# Single and combined changes in a designed minibinder against an archaeal response regulator

## The starting design and how it sits

The target is a channel signal transduction response regulator from Nitrososphaerota, possibly shown here as one domain of the full protein. The binder is a 72-residue minibinder. Every structure and every binding effect described here is computed; none is measured.

Target sequence: MKLLIVDDNKDITTMLSKFLVMKGFDCTVSNDGKDGMNLIKKGLFDRVILDMSMPDFGGMDIINELEKSNKLKDNKIIIFTASSISEDDVSDLLKKDGVVSLLRKPVQLNELLTAISN

Starting binder sequence: MFAEEALAVLNSDLPAAEKRRRLDALVEKYGPSIPSGPSSQVIKMLELFGPGDPFEEELFEVAKILLKEELQ

Modelled complex:
């Protein structure tokens, strides 16, 4: 299974990718929102772990651009966020074809692994 | 130093819950002064995933790998 991790924090992506590789996943990392969007558009990943809070081009910008280009539905995106997000915004995101889960930090690791496997 | 003390905890025979408590204490002791790198990665791991996670022992194995890289 091919995973993409999009998060600007290199300590998080390094730690998380090492763990997921130990679990048998093939991981690619992006530390920039626009670079992450371009990788997602290629459609080469079975799951995308997407951090919502990135400088300059964040997770919502990525989702909106993928929707605009009709590429969102070709993906399975797991939203990974520490920010306080309204229940209306959570509901709207989860209704989008291509957004399969939203996980709020701090995360139980079994919840992440379950979201990846679904 | 965080890396040496944390690795000593991780290599001990303590139960996972006690290891987690001691690691959290080390994060409190050193955390504000830790630069980016393997020790910071372990601190971020402990902050991202709460205590008592069913995969806690596997996270500890990743932490050992990261900290050994720093001490080489």
């Amino acid at each position: 299974m091919k995973l993409l991790i999009v998060d600007d924090n290199k300590d998080i992506t390094t730690m998380l990718s090492k763990f997921l590789v130990m679990k048998g996943f093939d991981c690619t990392v992006s530390n920039d929102g626009k670079d992450g969007m371009n990788l997602i558009k290629k459609g080469l990943f079975d799951r995308v772990i997407l951090d919502m809070s990135m400088p300059d081009f964040g997770g919502m910008d990525i989702i909106n651009e993928l929707e605009k280009s009709n590429k969102l539905k070709d993906n399975k995106i797991i939203i990974f966020t520490a920010s306080s997000i309204s229940e209306d915004d959570v509901s709207d995101l989860l209704k989008k074809d291509g957004v399969v889960s939203l996980l709020r930090k701090p995360v139980q690791l079994n919840e992440l692994l379950t979201a990846i496997s679904n | 130093m965080f890396a040496e003390e944390a690795l000593a905890v991780l290599n001990s025979d303590l139960p996972a819950a006690e290891k987690r408590r001691r690691l959290d204490a080390l994060v409190e002791k050193y955390g504000p002064s830790i630069p980016s790198g393997p020790s910071s990665q372990v601190i971020k791991m402990l902050e991202l995933f709460g205590p008592g996670d069913p995969f806690e022992e596997e996270l500890f194995e990743v932490a050992k790998i990261l900290l050994k890289e720093e001490l080489q």

The binder lays two helices and the loop between them against the target. The target offers a helical face from D11 to K23 and a second patch from K105 to L113, with F80 nearby. In the binder, S36 and S40 hydrogen-bond to the target's D11, while Q41, K44, M45 and L48 line helix 3. In the loop, F49 and F55 meet nonpolar target residues, and D53 hydrogen-bonds to the backbone of L109. On helix 4, L59, V62 and L66 lie along the target's helix, and E58 and E69 form salt bridges with K23 and K18.

Each variant below is made from the parent, meaning the best design so far, and compared with it. The starting design is the first parent.

## S to K at position 36

S to K at position 36 appears, in the model, to impair binding to the target. The parent's S36, in the loop before helix 3, hydrogen-bonds to the target's D11; K36 makes no lasting contact. Its opposite charge might be expected to suit D11, but the modelled lysine does not settle there, and the lost hydrogen bond is a plausible cost. The parent is unchanged.

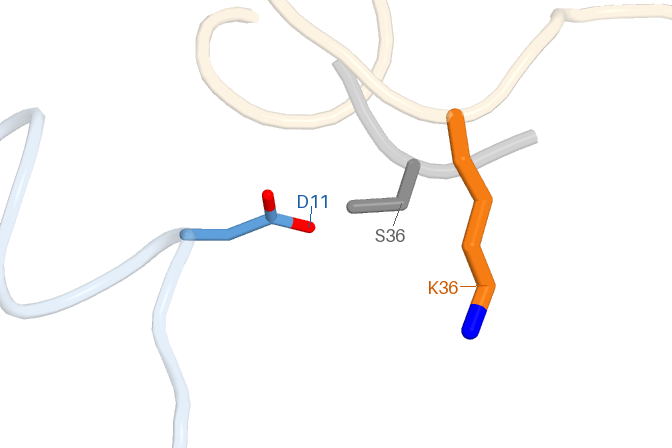
Close-up of S to K at position 36, with the old side chain in gray, the new one in orange and the target's D11 in blue. These views use one predicted model apiece and draw its polar contacts as dashes; only those that persist from model to model count as bonds in the text.

## Q to H at position 41, M to V at position 45, L to Q at position 66

Checked in silico, this triple change looks like a binder downgrade. In the parent, Q41 sits against the target's D11 and T14, M45 against M15, and L66 against K18. The variant's placement is too uncertain for its new contacts to be read. Shortening M45 and making L66 polar may both cost nonpolar contact, but the three effects cannot be separated. The parent stays.

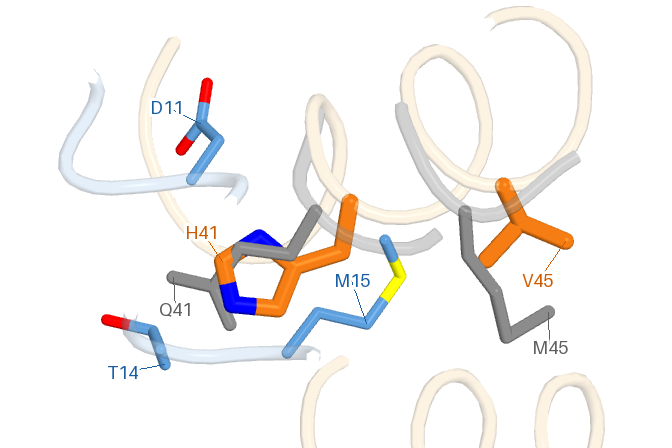
Close-up of Q to H at position 41 and M to V at position 45, near the target's D11, T14 and M15.

## E to K at position 58, E to K at position 69

Should the binder carry both lysines, its affinity for the target is predicted to fall sharply. The parent's E58 and E69, on helix 4, pair with the target's K23 and K18. The change puts positive charge where negative charge met positive, so repulsion is a likely contributor. The model gives no dependable pose, and the pair leaves each position's share unknown. The parent is kept.

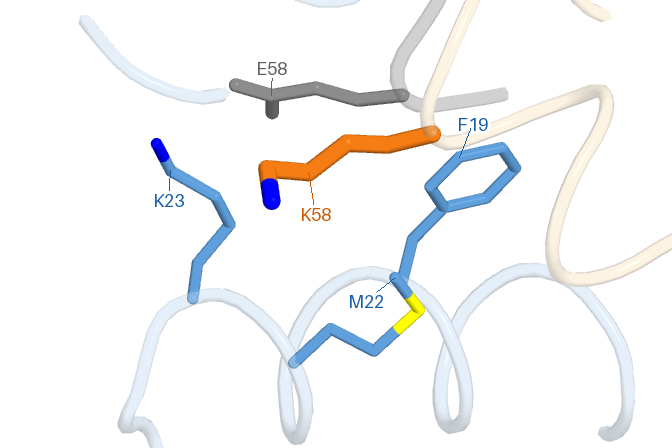
Close-up of E to K at position 58, near the target's F19, M22 and K23.

## G to H at position 37, P to S at position 54, E to Y at position 61

Predicted engagement of the target by this variant wanes markedly. All three parent residues touch the target only lightly: G37 near D11, P54 near Q108 and N110, E61 near M22. The variant has no reliable pose to compare. Added bulk at G37 or E61 may disturb the close fit, though the combination hides which change matters. The parent carries on.

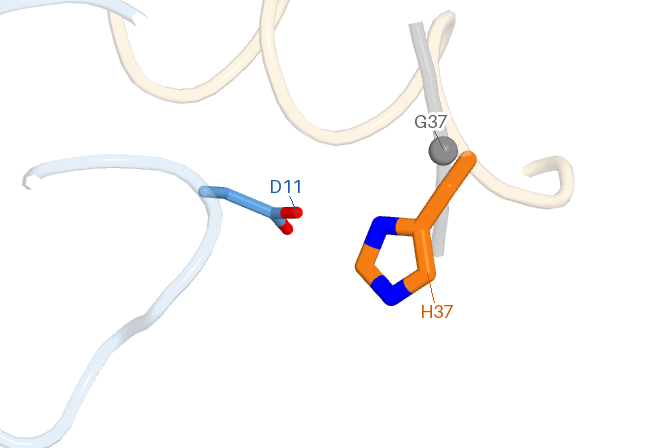
Close-up of G to H at position 37, near the target's D11.

## Q to F at position 41

Annotation for Q to F at position 41: probably a much worse binder, by prediction. Here the change stands alone, so the effect belongs to this position. The parent's Q41 rests on the target's D11 and T14; F41 cannot be placed with confidence. A large nonpolar ring is likely a poor neighbor for the charged D11. The parent remains.

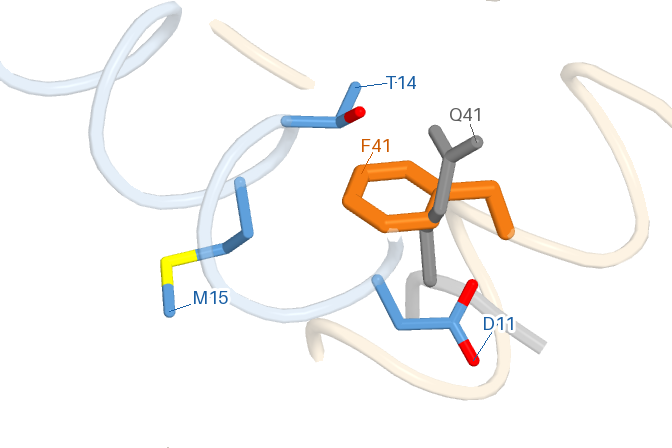
Close-up of Q to F at position 41, near the target's D11, T14 and M15.

## F to L at position 55

The engagement of the F to L variant at position 55 likely intensifies, according to the model. The parent's F55, in the loop, touches the target's L109, N110 and L113; L55 keeps only L109. Fewer contacts accompany a better prediction, so the contacts do not explain the gain. L55 is carried forward into the new parent.

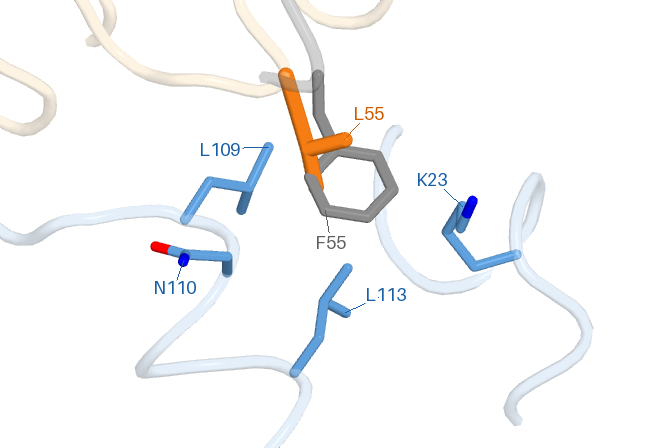
Close-up of F to L at position 55, near the target's K23, L109, N110 and L113.

## F to E at position 49, E to D at position 58

F to E at position 49 with E to D at position 58 appears, by computation, to impair binding to the target severely. The parent's F49 lies among the target's M15, V107, L109 and L112, and E58 pairs with K23. No trustworthy pose emerges for the variant. D58 keeps the negative charge, whereas E49 would bring charge into nonpolar surroundings, a likely penalty. Still, the two changes are not tested apart. The parent holds.

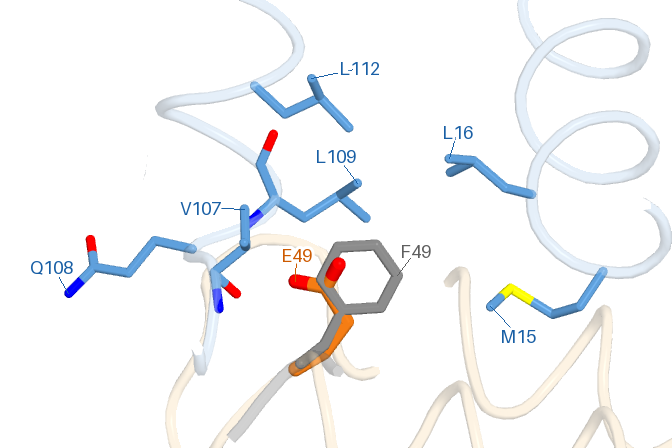
Close-up of F to E at position 49, with the variant laid onto the earlier design's pose, near the target's M15, L16, V107, Q108, L109 and L112.

## G to E at position 50, V to F at position 62

Checked in silico, this pair looks like a binder upgrade. The parent's G50 only grazes the target's P106 and V107; E50 rests on P106 and Q108 and forms a backbone-to-backbone hydrogen bond with V107. On helix 4, V62 touches F19 and M22, while F62 also reaches M15 and K18. The larger nonpolar ring plausibly helps by covering more of the target's helix, but credit is shared. Both changes enter the new parent.

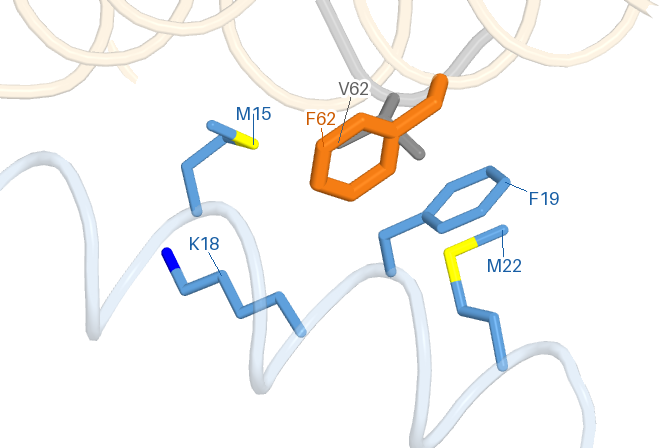
Close-up of V to F at position 62, near the target's M15, K18, F19 and M22.

## G to K at position 37

Should the binder carry K at position 37, its affinity for the target is predicted to fall steeply. The parent's G37 hydrogen-bonds to the target's D11 through its own backbone; K37 merely brushes D11, and S36 loses its hydrogen bond there too. Opposite charge does not rescue the variant. The likelier problem is that any side chain crowds a spot where glycine has none. The parent stays in place.

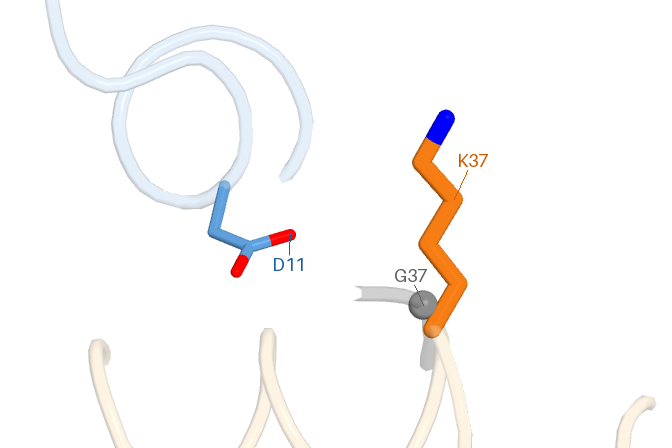
Close-up of G to K at position 37, near the target's D11.

## F to I at position 62, L to N at position 66

In the model, engagement of the target by this double variant wanes strongly. I62 still touches the same four target residues as the parent's F62: M15, K18, F19 and M22. N66 even gains a hydrogen bond to K18. The losses appear elsewhere, where F49 gives up M15 and L16. The local contacts therefore do not account for the result, and the two changes remain entangled. The parent is retained.

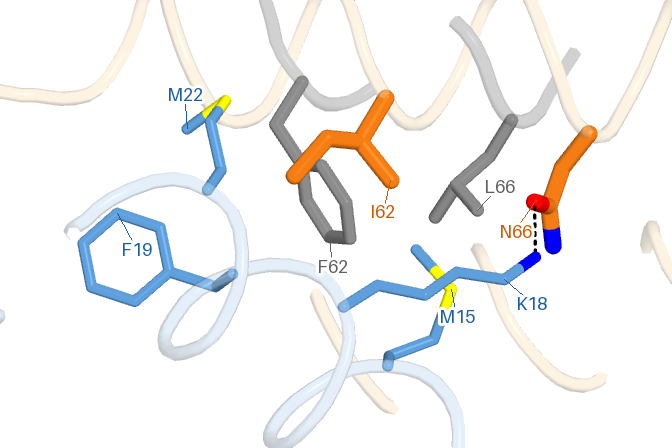
Close-up of F to I at position 62 and L to N at position 66, near the target's M15, K18, F19 and M22.

## L to S at position 59

Annotation for L to S at position 59: probably a worse binder, by prediction. The parent's L59, on helix 4, sits against the target's F19 and L109. S59 loses F19 and scarcely reaches L109. A small polar side chain covers less of this nonpolar patch, which likely explains the drop, and no second change clouds the reading. The parent persists.

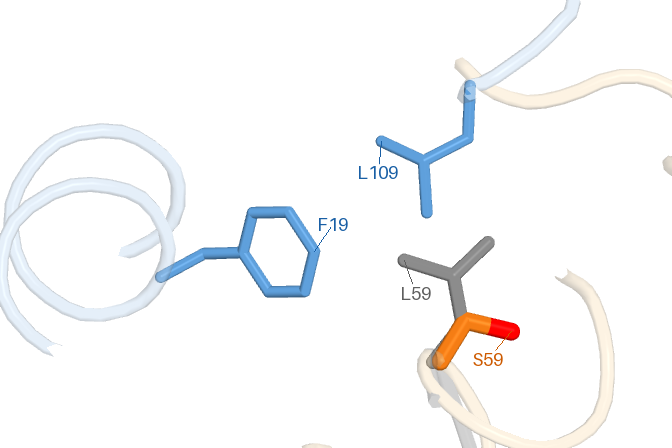
Close-up of L to S at position 59, near the target's F19 and L109.

## F to I at position 49, D to E at position 53

The predicted engagement of this variant likely fades, and by a large margin. The parent's F49 meets the target's M15, L16, V107, L109 and L112; I49 keeps only L109. E53 retains the hydrogen bond to the backbone of L109 but loses Q108, and L59 also loses its contacts. I49 is nonpolar but smaller and without a ring, so it probably fills the site poorly. The parent does not change.

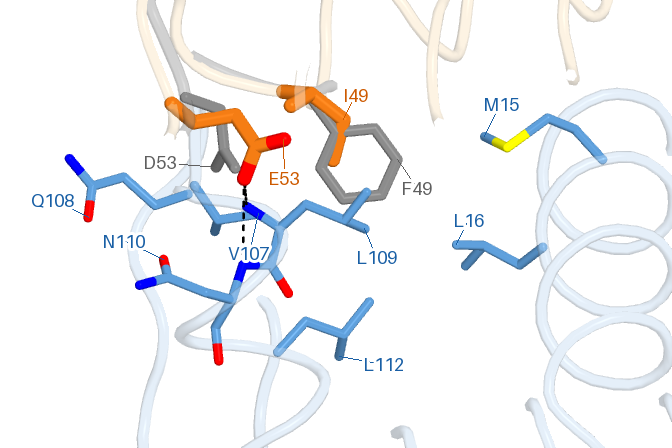
Close-up of F to I at position 49 and D to E at position 53, near the target's M15, L16, V107, Q108, L109, N110 and L112.

## F to Y at position 49, D to S at position 53

F to Y at position 49 with D to S at position 53 appears, in the computation, to impair binding to the target badly. Y49 keeps an aromatic ring yet only skims V107 and Q108, and S53 drops the parent's hydrogen bond to the backbone of L109. Tyrosine's added hydroxyl may be unwelcome among nonpolar target residues, though D53 changes at the same time. The parent continues.

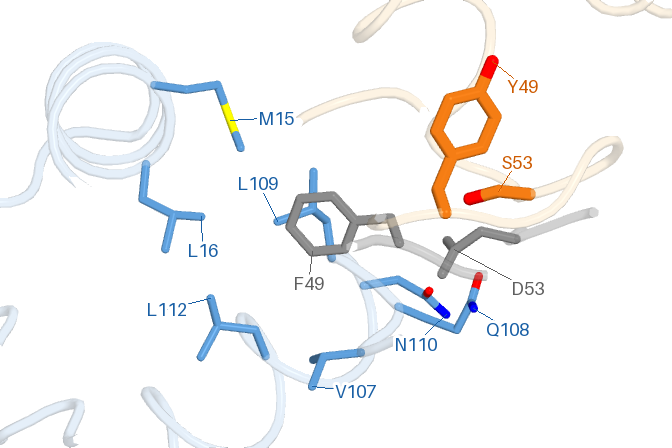
Close-up of F to Y at position 49 and D to S at position 53, near the target's M15, L16, V107, Q108, L109, N110 and L112.

## K to A at position 44, L to V at position 48

Checked in silico, this pair looks like a binder upgrade. The parent's K44 touches only the target's I12; A44 meets D11, I12 and M15. V48 gives up L16 and K105 but adds I12 and M15, keeping F80 and the backbone-to-backbone hydrogen bond with V107. Meanwhile S36 and G37 lose their hydrogen bonds to D11. Smaller nonpolar side chains may let helix 3 fit better against I12 and M15. Both changes pass into the new parent, with credit undivided.

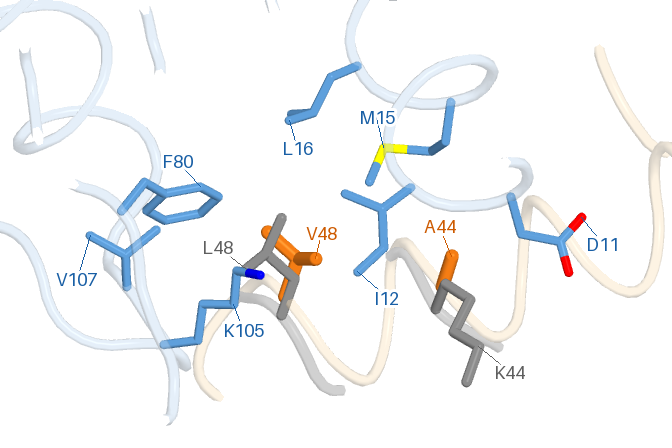
Close-up of K to A at position 44 and L to V at position 48, near the target's D11, I12, M15, L16, F80, K105 and V107.

## D to S at position 53, E to D at position 58

Should the binder carry this pair, its affinity for the target is predicted to hold about steady. S53 keeps the target's Q108 but loses L109 and the hydrogen bond to its backbone. D58 preserves the salt bridge with K23, as its unchanged charge allows. The contacts do not show what offsets the loss at position 53. The parent is not replaced.

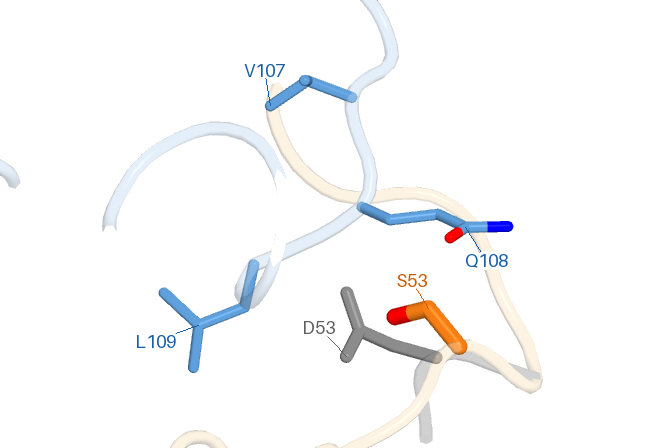
Close-up of D to S at position 53, near the target's V107, Q108 and L109.

## E to D at position 50, E to R at position 58

Modelled engagement of the target by this variant persists nearly unchanged. D50 keeps P106, V107 and the backbone-to-backbone hydrogen bond, but lies near the target's E111, which has the same charge. R58 swaps the salt bridge with K23 for a like-charge encounter. That this is tolerated suggests the bridge at position 58 is not essential here, unless D50 compensates. The parent stands.

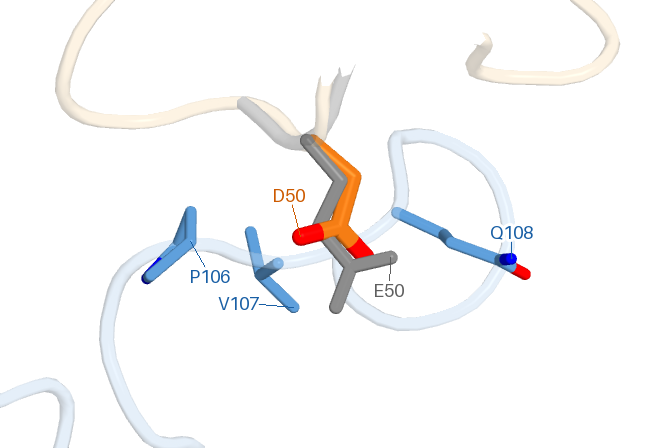
Close-up of E to D at position 50, near the target's P106, V107 and Q108.

## L to F at position 55

Annotation for L to F at position 55: probably a near-neutral change, by prediction. The parent's L55 touches the target's L109 and N110; F55 keeps N110 alone. Restoring the original phenylalanine costs little in this later background, so the earlier preference for leucine seems to depend on the rest of the design. The parent keeps L55.

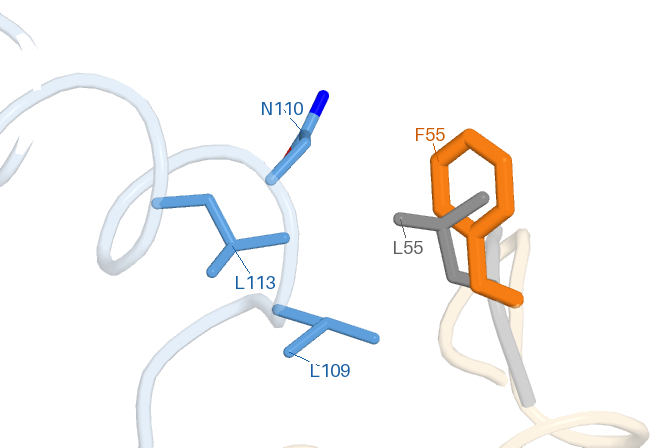
Close-up of L to F at position 55, near the target's L109, N110 and L113.

## P to D at position 32, S to T at position 40, L to K at position 55

This triple variant's engagement with the target likely intensifies, by prediction. Position 32 makes no steady target contact before or after. T40 keeps the hydrogen bond to the target's D11. K55 retains L109 and N110 and adds a hydrogen bond to N110, a plausible source of the gain, since lysine is both long and polar. The three changes are not isolated. All are carried forward.

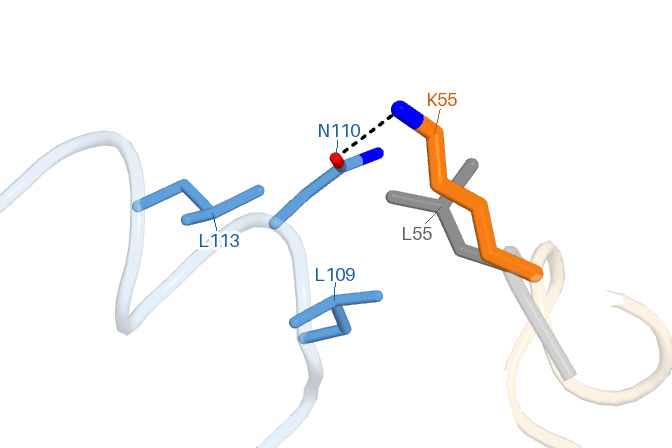
Close-up of L to K at position 55, near the target's L109, N110 and L113.

## The final design

This last variant is the overall best, predicted to be far better than the starting design. It differs by P32D, S40T, K44A, L48V, G50E, F55K and V62F.

Final binder sequence: MFAEEALAVLNSDLPAAEKRRRLDALVEKYGDSIPSGPSTQVIAMLEVFEPGDPKEEELFEFAKILLKEELQ

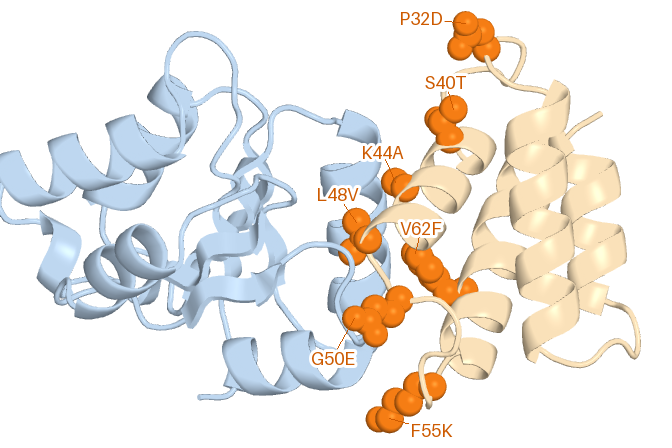
The whole final complex, with the target in pale blue, the binder in pale orange and the side chains that differ from the start shown as orange spheres.

## What this target wants from a binder

The predictions favor a nonpolar core with polar edges. Position 49 is the clearest anchor: phenylalanine spans the target's M15, L16, V107, L109 and L112, and glutamate, isoleucine and tyrosine all accompany large losses, though always beside a second change. Position 59 wants a sizeable nonpolar side chain against F19 and L109; serine alone does worse. Phenylalanine at 62 is favored along the target's helix, but its benefit is never isolated.

On helix 3, small nonpolar residues at 44 and 48 suit I12 and M15 as a pair. Near D11, the predictions favor keeping glutamine at 41, glycine at 37 and a small hydroxyl residue at 40. Phenylalanine at 41 and lysine at 37 each fare far worse alone, so bulk here is best avoided, and positive charge is no simple remedy for D11.

At the loop, glutamate or aspartate at 50 is compatible with contact to P106 and V107. Position 55 is adaptable, with lysine present in the best design. Acidic residues at 58 and 69 match K23 and K18, but reversing both together coincides with a large loss, while reversing 58 alongside a change at 50 does not. Likewise, D53's hydrogen bond looks helpful but not proven necessary.